Leucine, phenylalanine and two arginines: building a nanobody interface on a DUF1772 protein

The target here is a DUF1772 domain-containing protein from Cunninghamellaceae, and the binder is a nanobody. Every structure and every outcome below was computed with a structure prediction model rather than measured at the bench, so whether any of these designs really binds is unknown. Residues are numbered sequentially along each chain as shown.

Target sequence: MAHPILPLLPLIASTAQTTIGIDAVVAIPVLADLSPADASRFFNRYFYRLLGPIITLGTASSMIGSYIYFRRGGNAYFGWGALLAGLHFAYVPLVMYPCQTILENKTNKDDPRSVEKAVKKWVRVHKFRLVGDIMSAVCFTLALSAKD

Starting nanobody: DVQLVESGGGLVQPGGSLRLSCAASGRSISYSVMGWFRQAPGKEREFVVAIVLGVRYDDAVSLEGRFTISRDNAKNTVYLQINSLRPEDTAVYYCASLESPLIYSDDWYYDFDYWGQGTLVTVSS

Folding the sequences together gives this model.
Amino acid sequence: MAHPILPLLPLIASTAQTTIGIDAVVAIPVLADLSPADASRFFNRYFYRLLGPIITLGTASSMIGSYIYFRRGGNAYFGWGALLAGLHFAYVPLVMYPCQTILENKTNKDDPRSVEKAVKKWVRVHKFRLVGDIMSAVCFTLALSAKD
Amino acid sequence: DVQLVESGGGLVQPGGSLRLSCAASGRSISYSVMGWFRQAPGKEREFVVAIVLGVRYDDAVSLEGRFTISRDNAKNTVYLQINSLRPEDTAVYYCASLESPLIYSDDWYYDFDYWGQGTLVTVSS
Repeated sequence: MAHPILPLLPLIASTAQTTIGIDAVVAIPVLADLSPADASRFFNRYFYRLLGPIITLGTASSMIGSYIYFRRGGNAYFGWGALLAGLHFAYVPLVMYPCQTILENKTNKDDPRSVEKAVKKWVRVHKFRLVGDIMSAVCFTLALSAKD
Repeated sequence: DVQLVESGGGLVQPGGSLRLSCAASGRSISYSVMGWFRQAPGKEREFVVAIVLGVRYDDAVSLEGRFTISRDNAKNTVYLQINSLRPEDTAVYYCASLESPLIYSDDWYYDFDYWGQGTLVTVSS
């Protein structure tokens, strides 16, 4: 039989995901003040070290939330929280080009500020993603607070 | 401190449905773990289903989703909906509550604090 902590797992995962998102929108703008080489070097380490945790947390919150909603009689907030958590991954197409520009240091003589511009676009998109992650965590909080 | 009174038991034909009620008094059950157990004649009491923070727990795969627990916080009442009744479901059904704050108990479904007197469900042809 599943452990009684199961109803808490989506909230734990979505809160951790939100925390990572806050760090991203606070720390990554600093890269716009660095040389393209330094910005690219830091972003490479940051991105690849966080990729696993981000995928794990988003998948866990979305899948466990869905399981509770569809199979264990969880209220609608578990369903909405799971949907919002899964939508985290819908932002991947919106940042693919800015990510590549930063990761590969695509600075050239015709656009010497290309990495700086990519950082700013990346941050802008991630602010919207962060709101979605916060709303997911709020839904999971409401799911646990609802009386039925 | 909490008192649990089951009702809704009776004689039912195979294939029928029955809804048991468990009225709680003395404390709100909104955040308690509420569960249903049953004891067939000559058998040990067994766990049927529980509700933990709005999430349904059933350990017995053989119950095949025929048992659904729900809670009405306004009435401080827990329900057990039993569908597709079979003769082997004949038992005394007990409501129980668990007020333990311990999240890490692997055997939590054996250690409920308060128990009702039970209601008899008889399924016969």

In its predicted pose, the nanobody sat on the target's first few residues and on nearby helices. The target surface there is mostly greasy, with Met1, Pro4, Pro7, Leu8, Ile68, Phe78 and Leu144, but it also carries the positive charge of Arg72. The binder's CDR2 did most of the work. Leu53 and Val55 lay against the nonpolar helix residues, Arg56 hydrogen-bonded to the backbone of Arg71, Tyr57 covered Met1 to Pro4, and Asp58 formed a salt bridge with Arg72. From CDR3, Trp108 and Tyr109 reached Met1, and framework Phe47 touched it too. This was the first baseline.

The first candidate carried two swaps, Ser30 to Thr in CDR1 and Val52 to His in CDR2. It ranked higher than the start and became the new baseline. Residue 30 had no steady target contact before or after. Val52 had only grazed Pro4 and Pro7, whereas His52 rested against Pro4 and hydrogen-bonded to its backbone. A larger side chain that is also polar probably used this spot better, though the two swaps were not tested apart.

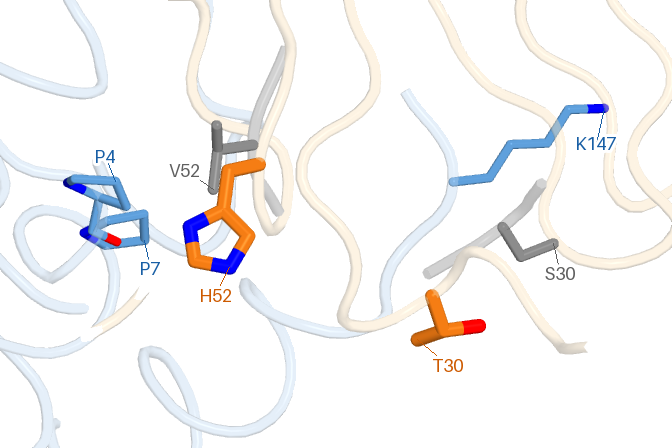
Val52 to His and Ser30 to Thr, with the old side chains in gray, the new ones in orange and target residues Pro4, Pro7 and Lys147 in blue. Throughout, dashed lines are the polar contacts of just the one model drawn; the discussion ignores those that don't recur across predictions.

The next candidate changed two CDR2 residues, Leu53 to Trp and Asp59 to Arg. Computed binding went down sharply, and the baseline stayed put. Leu53 had been nestled against the target's Pro7 and Leu8, while Asp59 only skimmed Met1. The model could not settle on a placement for this variant, so there are no new contacts to read. Trp is much bulkier than Leu and may have been too large here, but the reversed charge at 59 could equally be to blame.

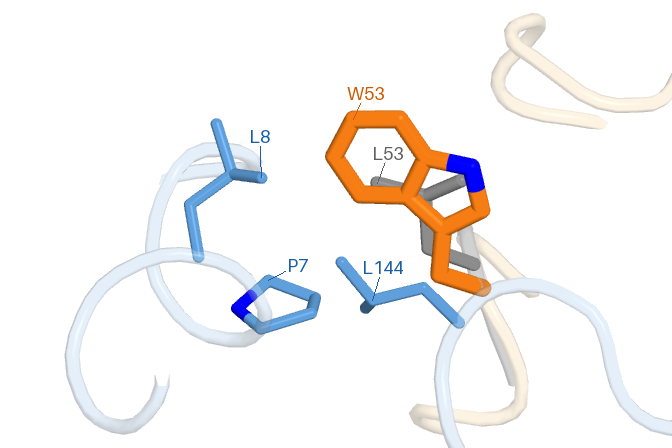
Leu53 to Trp, shown with target residues Pro7, Leu8 and Leu144.

Three CDR2 swaps came together in the following candidate: Ile51 to Arg, Gly54 to Gln and Val55 to Leu. It ranked far lower and was dropped. In the baseline, Val55 filled a space among the target's Pro7, Ile68, Arg72 and Phe78, with Ile51 and Gly54 making only light contact nearby. Again no reliable pose emerged. All three new side chains are larger than the old ones, so crowding is a reasonable guess, but the result cannot be pinned on any one of them.

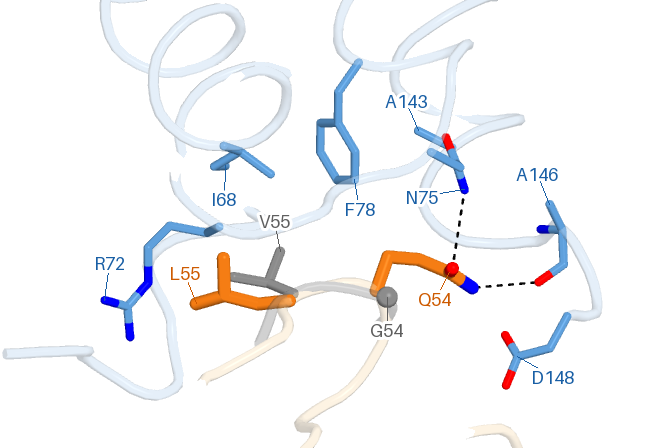
Val55 to Leu and Gly54 to Gln, shown with target residues Ile68, Arg72, Asn75, Phe78, Ala143, Ala146 and Asp148.

A single CDR3 swap came next, Leu102 to Pro. This one was expected to hurt, and badly, so the baseline held. Leu102 had been pressed against the target's Ile5 and Leu8, a greasy side chain on greasy neighbors. With Pro there, the predicted complex lost its definition. Pro is smaller and stiffens the backbone, and either property could explain the fall.

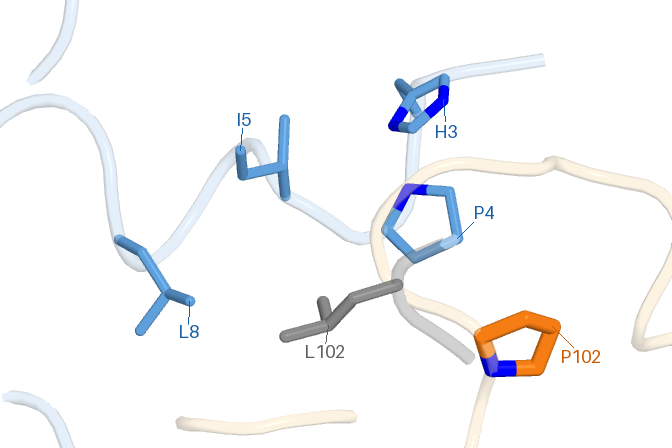
Leu102 to Pro, shown with target residues His3, Pro4, Ile5 and Leu8.

Then Tyr57 to Phe, in CDR2, was tried alone. The candidate ranked higher and became the baseline. Tyr57 had covered Met1, Ala2, His3 and Pro4 and hydrogen-bonded to the backbone of His3. Phe57 gave up that bond and settled against Ala2, Pro4, Leu6 and Pro7 instead. Removing one hydroxyl made the side chain less polar, which likely suits these mostly nonpolar neighbors.

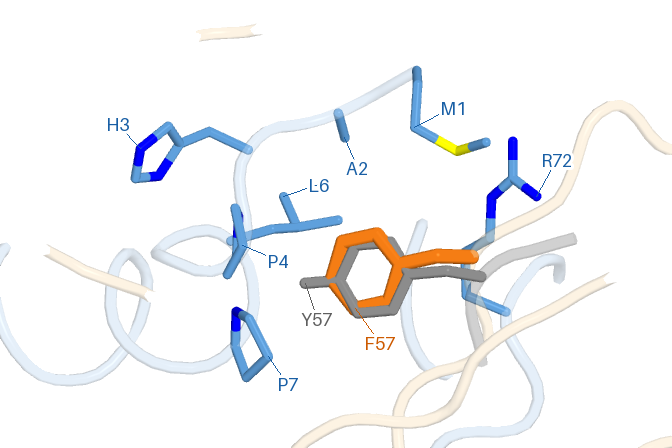
Tyr57 to Phe, shown with target residues Met1, Ala2, His3, Pro4, Leu6, Pro7 and Arg72.

Two loops changed in the next candidate, with Leu53 to Gly in CDR2 and Pro101 to Ile in CDR3. Computed binding went down, clearly though not drastically, and the baseline was kept. Leu53 had rested on Pro7, Leu8 and Leu144; Gly53 has no side chain to offer and merely brushed that area. Ile101 kept Pro101's contact with Pro4 and added Ile5. Nearby, Val55 lost Ile68, and Arg56 lost its hydrogen bond to the backbone of Arg71. The loss of greasy surface at 53 is the likelier cause, though the pair was never separated.

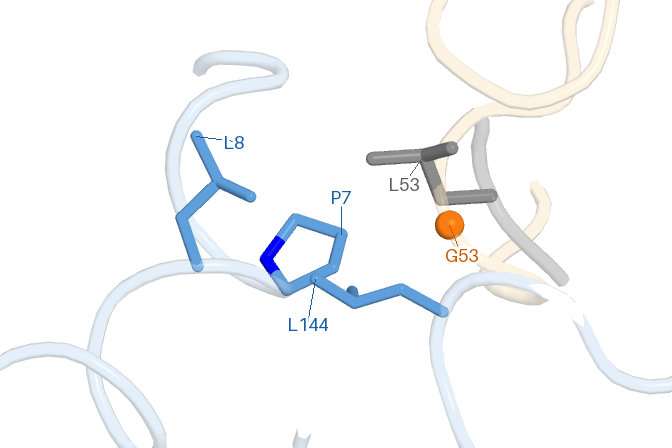
Leu53 to Gly, shown with target residues Pro7, Leu8 and Leu144.

Gly54 to His and Val55 to Tyr, neighbors in CDR2, made up another candidate. It ranked far lower, leaving the baseline unchanged. Val55 still sat among Pro7, Ile68, Arg72 and Phe78 in the baseline, and Gly54 lightly touched Arg72, Gly73, Gly74 and Asp148. The variant had no dependable pose. Tyr is much larger than Val and probably would not fit the same space, but His54 may have contributed.

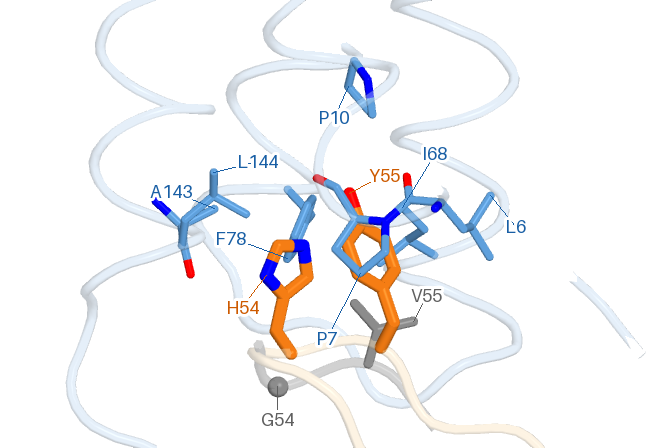
Val55 to Tyr and Gly54 to His, with the variant laid onto the earlier design's pose and target residues Leu6, Pro7, Pro10, Ile68, Phe78, Ala143 and Leu144 drawn.

A close relative kept Gly54 to His but paired it with Val55 to Leu. That too was predicted to weaken binding greatly, and it was not carried forward. The contacts at stake were the same, and once more the model gave no trustworthy arrangement. Leu is a milder change than Tyr and just as greasy as Val, so greasiness alone does not seem to be enough at 55. With His54 present both times, however, the blame remains shared.

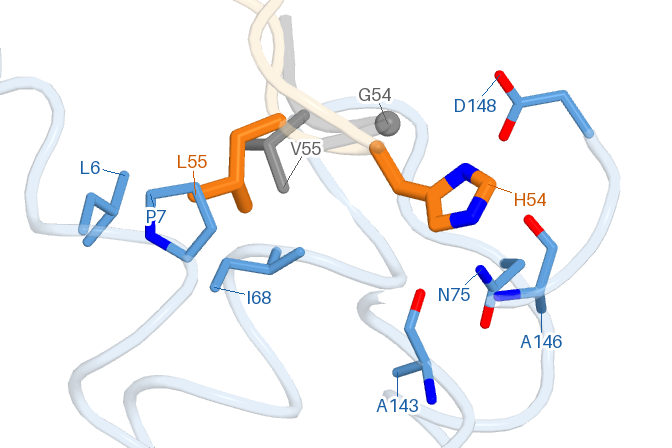
Val55 to Leu and Gly54 to His, with the variant laid onto the earlier design's pose and target residues Leu6, Pro7, Ile68, Asn75, Ala143, Ala146 and Asp148 drawn.

In CDR3, Ile103 to Pro was tested alone. The candidate ranked level with the baseline, which therefore stayed as it was, with Ile103 in place. Neither Ile103 nor Pro103 held a steady target contact. Elsewhere, Pro101 came away from Pro4, and the backbone of Tyr104 lost its hydrogen bond to His3. The contacts do not explain why those losses cost nothing overall.

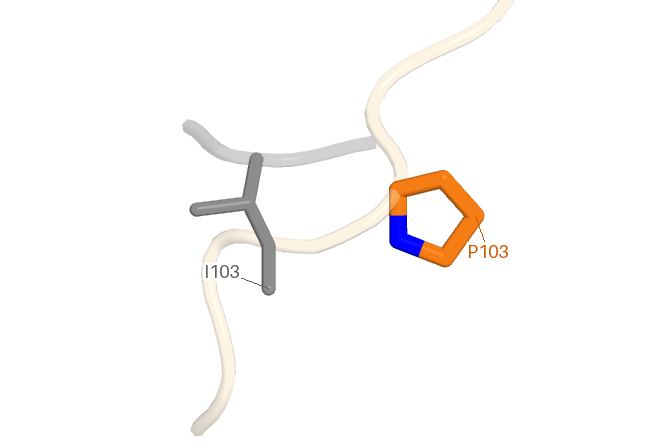
Ile103 to Pro, with the old binder laid onto the new pose and no target residue close enough to be drawn.

The following candidate combined Gly54 to Leu and Phe57 to Val in CDR2 with Ser105 to Gly in CDR3. Computed binding went down by a wide margin, and the baseline remained. Phe57 had covered Ala2, Pro4, Leu6 and Pro7, while Gly54 and Ser105 made only slight contact. No confident complex was predicted. Val is greasy but smaller than Phe and would cover less of that surface, a plausible part of the loss among three simultaneous swaps.

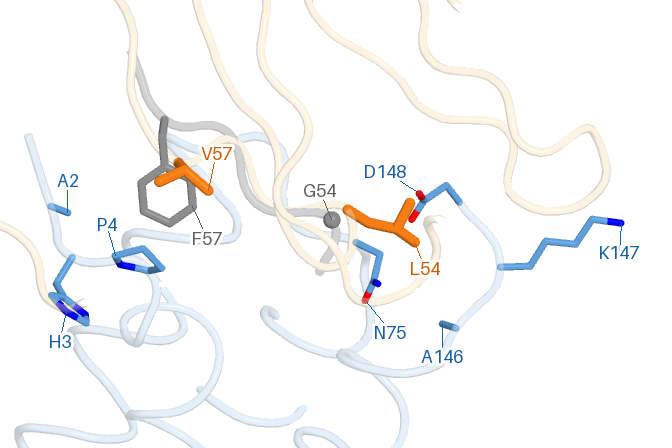
Phe57 to Val and Gly54 to Leu, with the variant laid onto the earlier design's pose and target residues Ala2, His3, Pro4, Asn75, Ala146, Lys147 and Asp148 drawn.

Another threesome joined Thr30 to Arg in CDR1, Arg56 to Val in CDR2 and Ile103 to Pro in CDR3. It came out even with the baseline, so none of its swaps was kept. Arg30 newly touched Ser145 and hydrogen-bonded to its backbone. Pro103 this time met His3 and Pro4. Val56 kept the backbone pairing with Arg72 but lost Arg56's side-chain bond to the backbone of Arg71. Gains at 30 and 103 may have offset the loss at 56, but this candidate alone cannot show it.

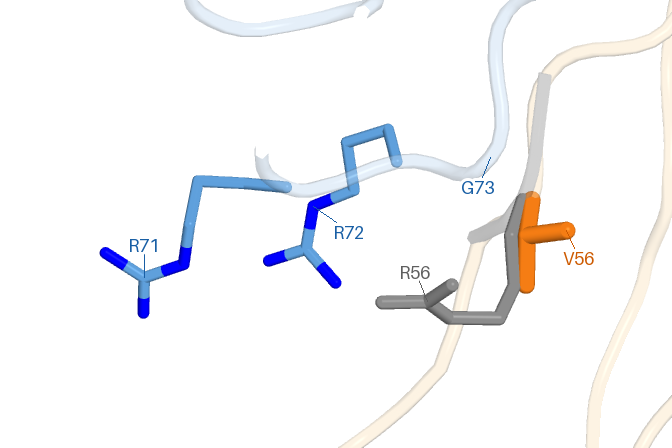
Arg56 to Val, shown with target residues Arg71, Arg72 and Gly73.

Phe57 to Gly and Asp59 to Ala in CDR2 then appeared with Ser105 to Thr in CDR3. The candidate ranked far lower and was set aside. Phe57 was the only one of the three with substantial contacts in the baseline, and Gly removes its aromatic ring entirely. No firm pose came back. Losing that ring is the most likely reason, though the other swaps cannot be ruled out.

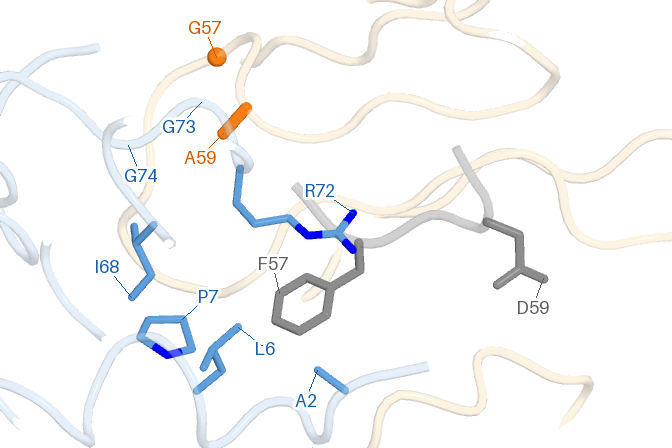
Phe57 to Gly and Asp59 to Ala, with the variant laid onto the earlier design's pose and target residues Ala2, Leu6, Pro7, Ile68, Arg72, Gly73 and Gly74 drawn.

Arg56 to Tyr in CDR2 was paired with Leu102 to Ala in CDR3. This was expected to hurt severely, and the baseline stood. Tyr56 actually held on well, keeping a hydrogen bond to the backbone of Arg71 and resting on Arg71, Arg72 and Gly73. Leu102, however, had lain against Pro4, Ile5 and Leu8, and the much smaller Ala102 lost all of that, with only its backbone bonding to His3. The contacts point toward 102, without proving it.

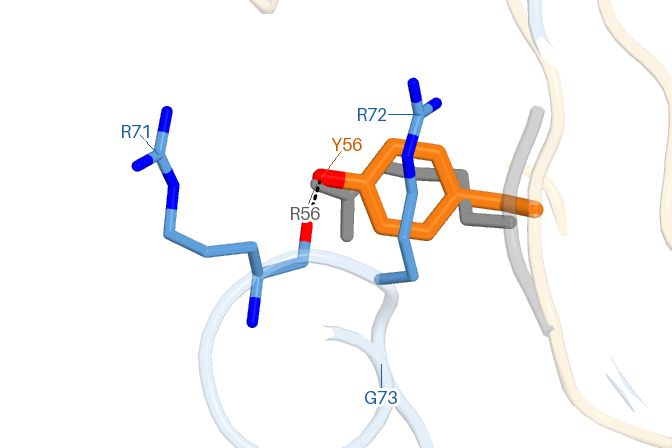
Arg56 to Tyr, shown with target residues Arg71, Arg72 and Gly73.

Next came Val55 to Leu and Asp58 to Thr in CDR2, with Tyr109 to Glu in CDR3. It ranked far lower, and the baseline held. The nanobody moved to a different pose, where Leu55 met the target's Phe47, Met96 and Leu103. Uncharged Thr58 could not keep Asp58's salt bridge with Arg72, and Glu109 lost Tyr109's contact with Met1. Losing a charge pair and a greasy contact together may have loosened the original placement.

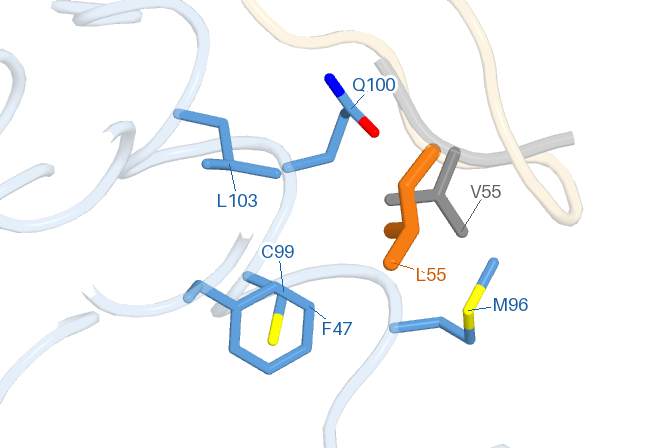
Val55 to Leu, with the old binder laid onto the new pose and target residues Phe47, Met96, Cys99, Gln100 and Leu103 drawn.

Arg56 to Val was then tried by itself. Computed binding went down steeply, so Arg56 stayed. Arg56 had bonded to the backbone of Arg71 and lain along Arg72 despite their like charges. Val offers no hydrogen-bonding side chain, which probably matters here, and the pose was no longer reliable. Set beside the earlier threesome, this suggests that Arg30 and Pro103, together or singly, had made up for a real loss.

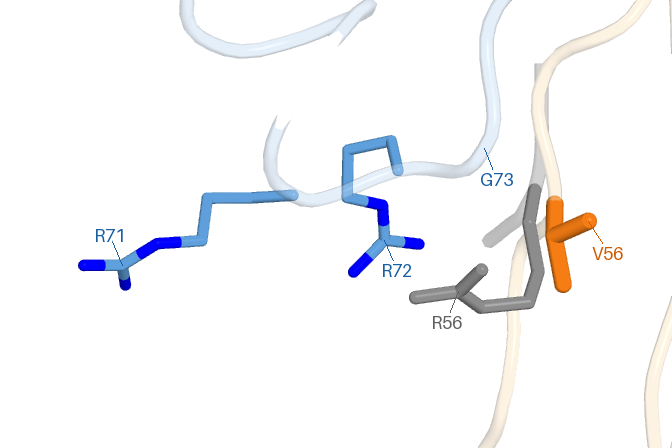
Arg56 to Val, here as a lone swap, shown with target residues Arg71, Arg72 and Gly73.

Thr30 to Arg and Ile103 to Pro returned with Arg56 intact, joined by Tyr110 to Lys in CDR3. This candidate ranked higher, and all three swaps entered the baseline. Arg30 hydrogen-bonded to the backbone of Ser145, and Pro103 touched His3 and Pro4 while its backbone bonded to His3. Lys110 had no steady target contact. Framework Asn73 gained a bond to Asp148, while His52 lost its bond to Pro4's backbone. Since Ile103 to Pro did nothing notable alone, Arg30's longer, polar reach probably helped, but Lys110's share is unknown.

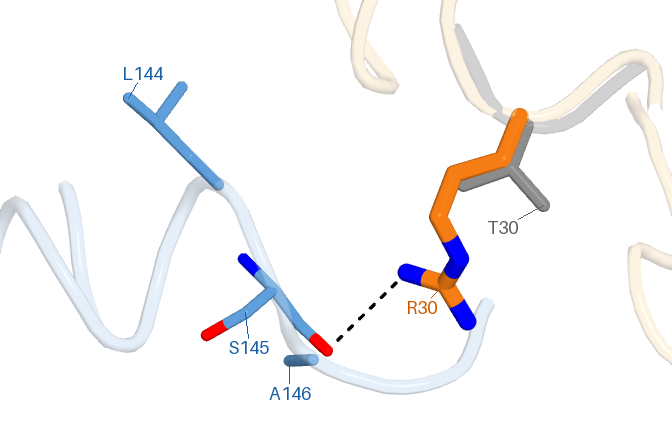
Thr30 to Arg, shown with target residues Leu144, Ser145 and Ala146.

That candidate was the best of the run, predicted to bind far better than the starting design. It differs from the start by Arg30, His52, Phe57, Pro103 and Lys110.

Best design: DVQLVESGGGLVQPGGSLRLSCAASGRSIRYSVMGWFRQAPGKEREFVVAIHLGVRFDDAVSLEGRFTISRDNAKNTVYLQINSLRPEDTAVYYCASLESPLPYSDDWYKDFDYWGQGTLVTVSS

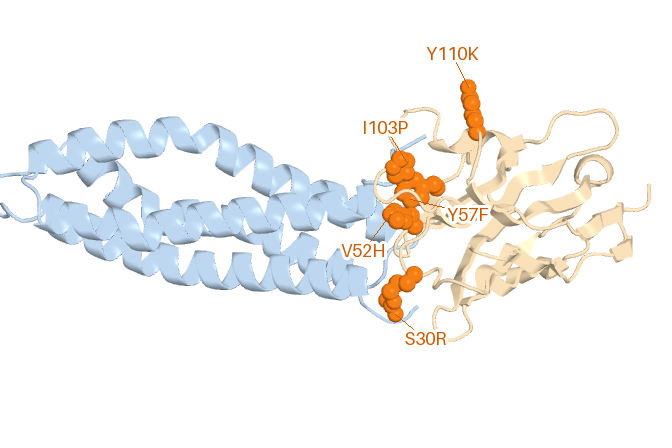
The whole final complex, with the target in pale blue, the binder in pale orange and the side chains that differ from the start as orange spheres.

What does this target want from a binder? The predictions favor a greasy, well-fitted CDR2 held in place by a few polar contacts. Position 57 favors Phe, which beat Tyr in a clean comparison; Val and Gly fared badly there, though in mixed company. Position 53 favors Leu, since both Trp and Gly came with losses, again alongside other swaps. Position 55 favors Val, and Gly54 is best left small: every larger replacement tried at either spot came in a losing combination.

Arg56 is worth keeping for its bond to the backbone of Arg71, as its lone swap to Val was costly. Asp58 suits the positive charge of Arg72, though its replacement was tested only with others. In CDR3, position 102 wants a full-sized greasy side chain such as Leu, and Pro there did clear harm. Tyr109 and Trp108 cover Met1, and a negative charge at 109 looks unwise. At the edges, His52 and Arg30 are promising polar additions, each seen only in company. The main things to avoid are bulk around 54 and 55, shrinking the greasy residues at 53, 57 and 102, and giving up the polar anchors near Arg71 and Arg72.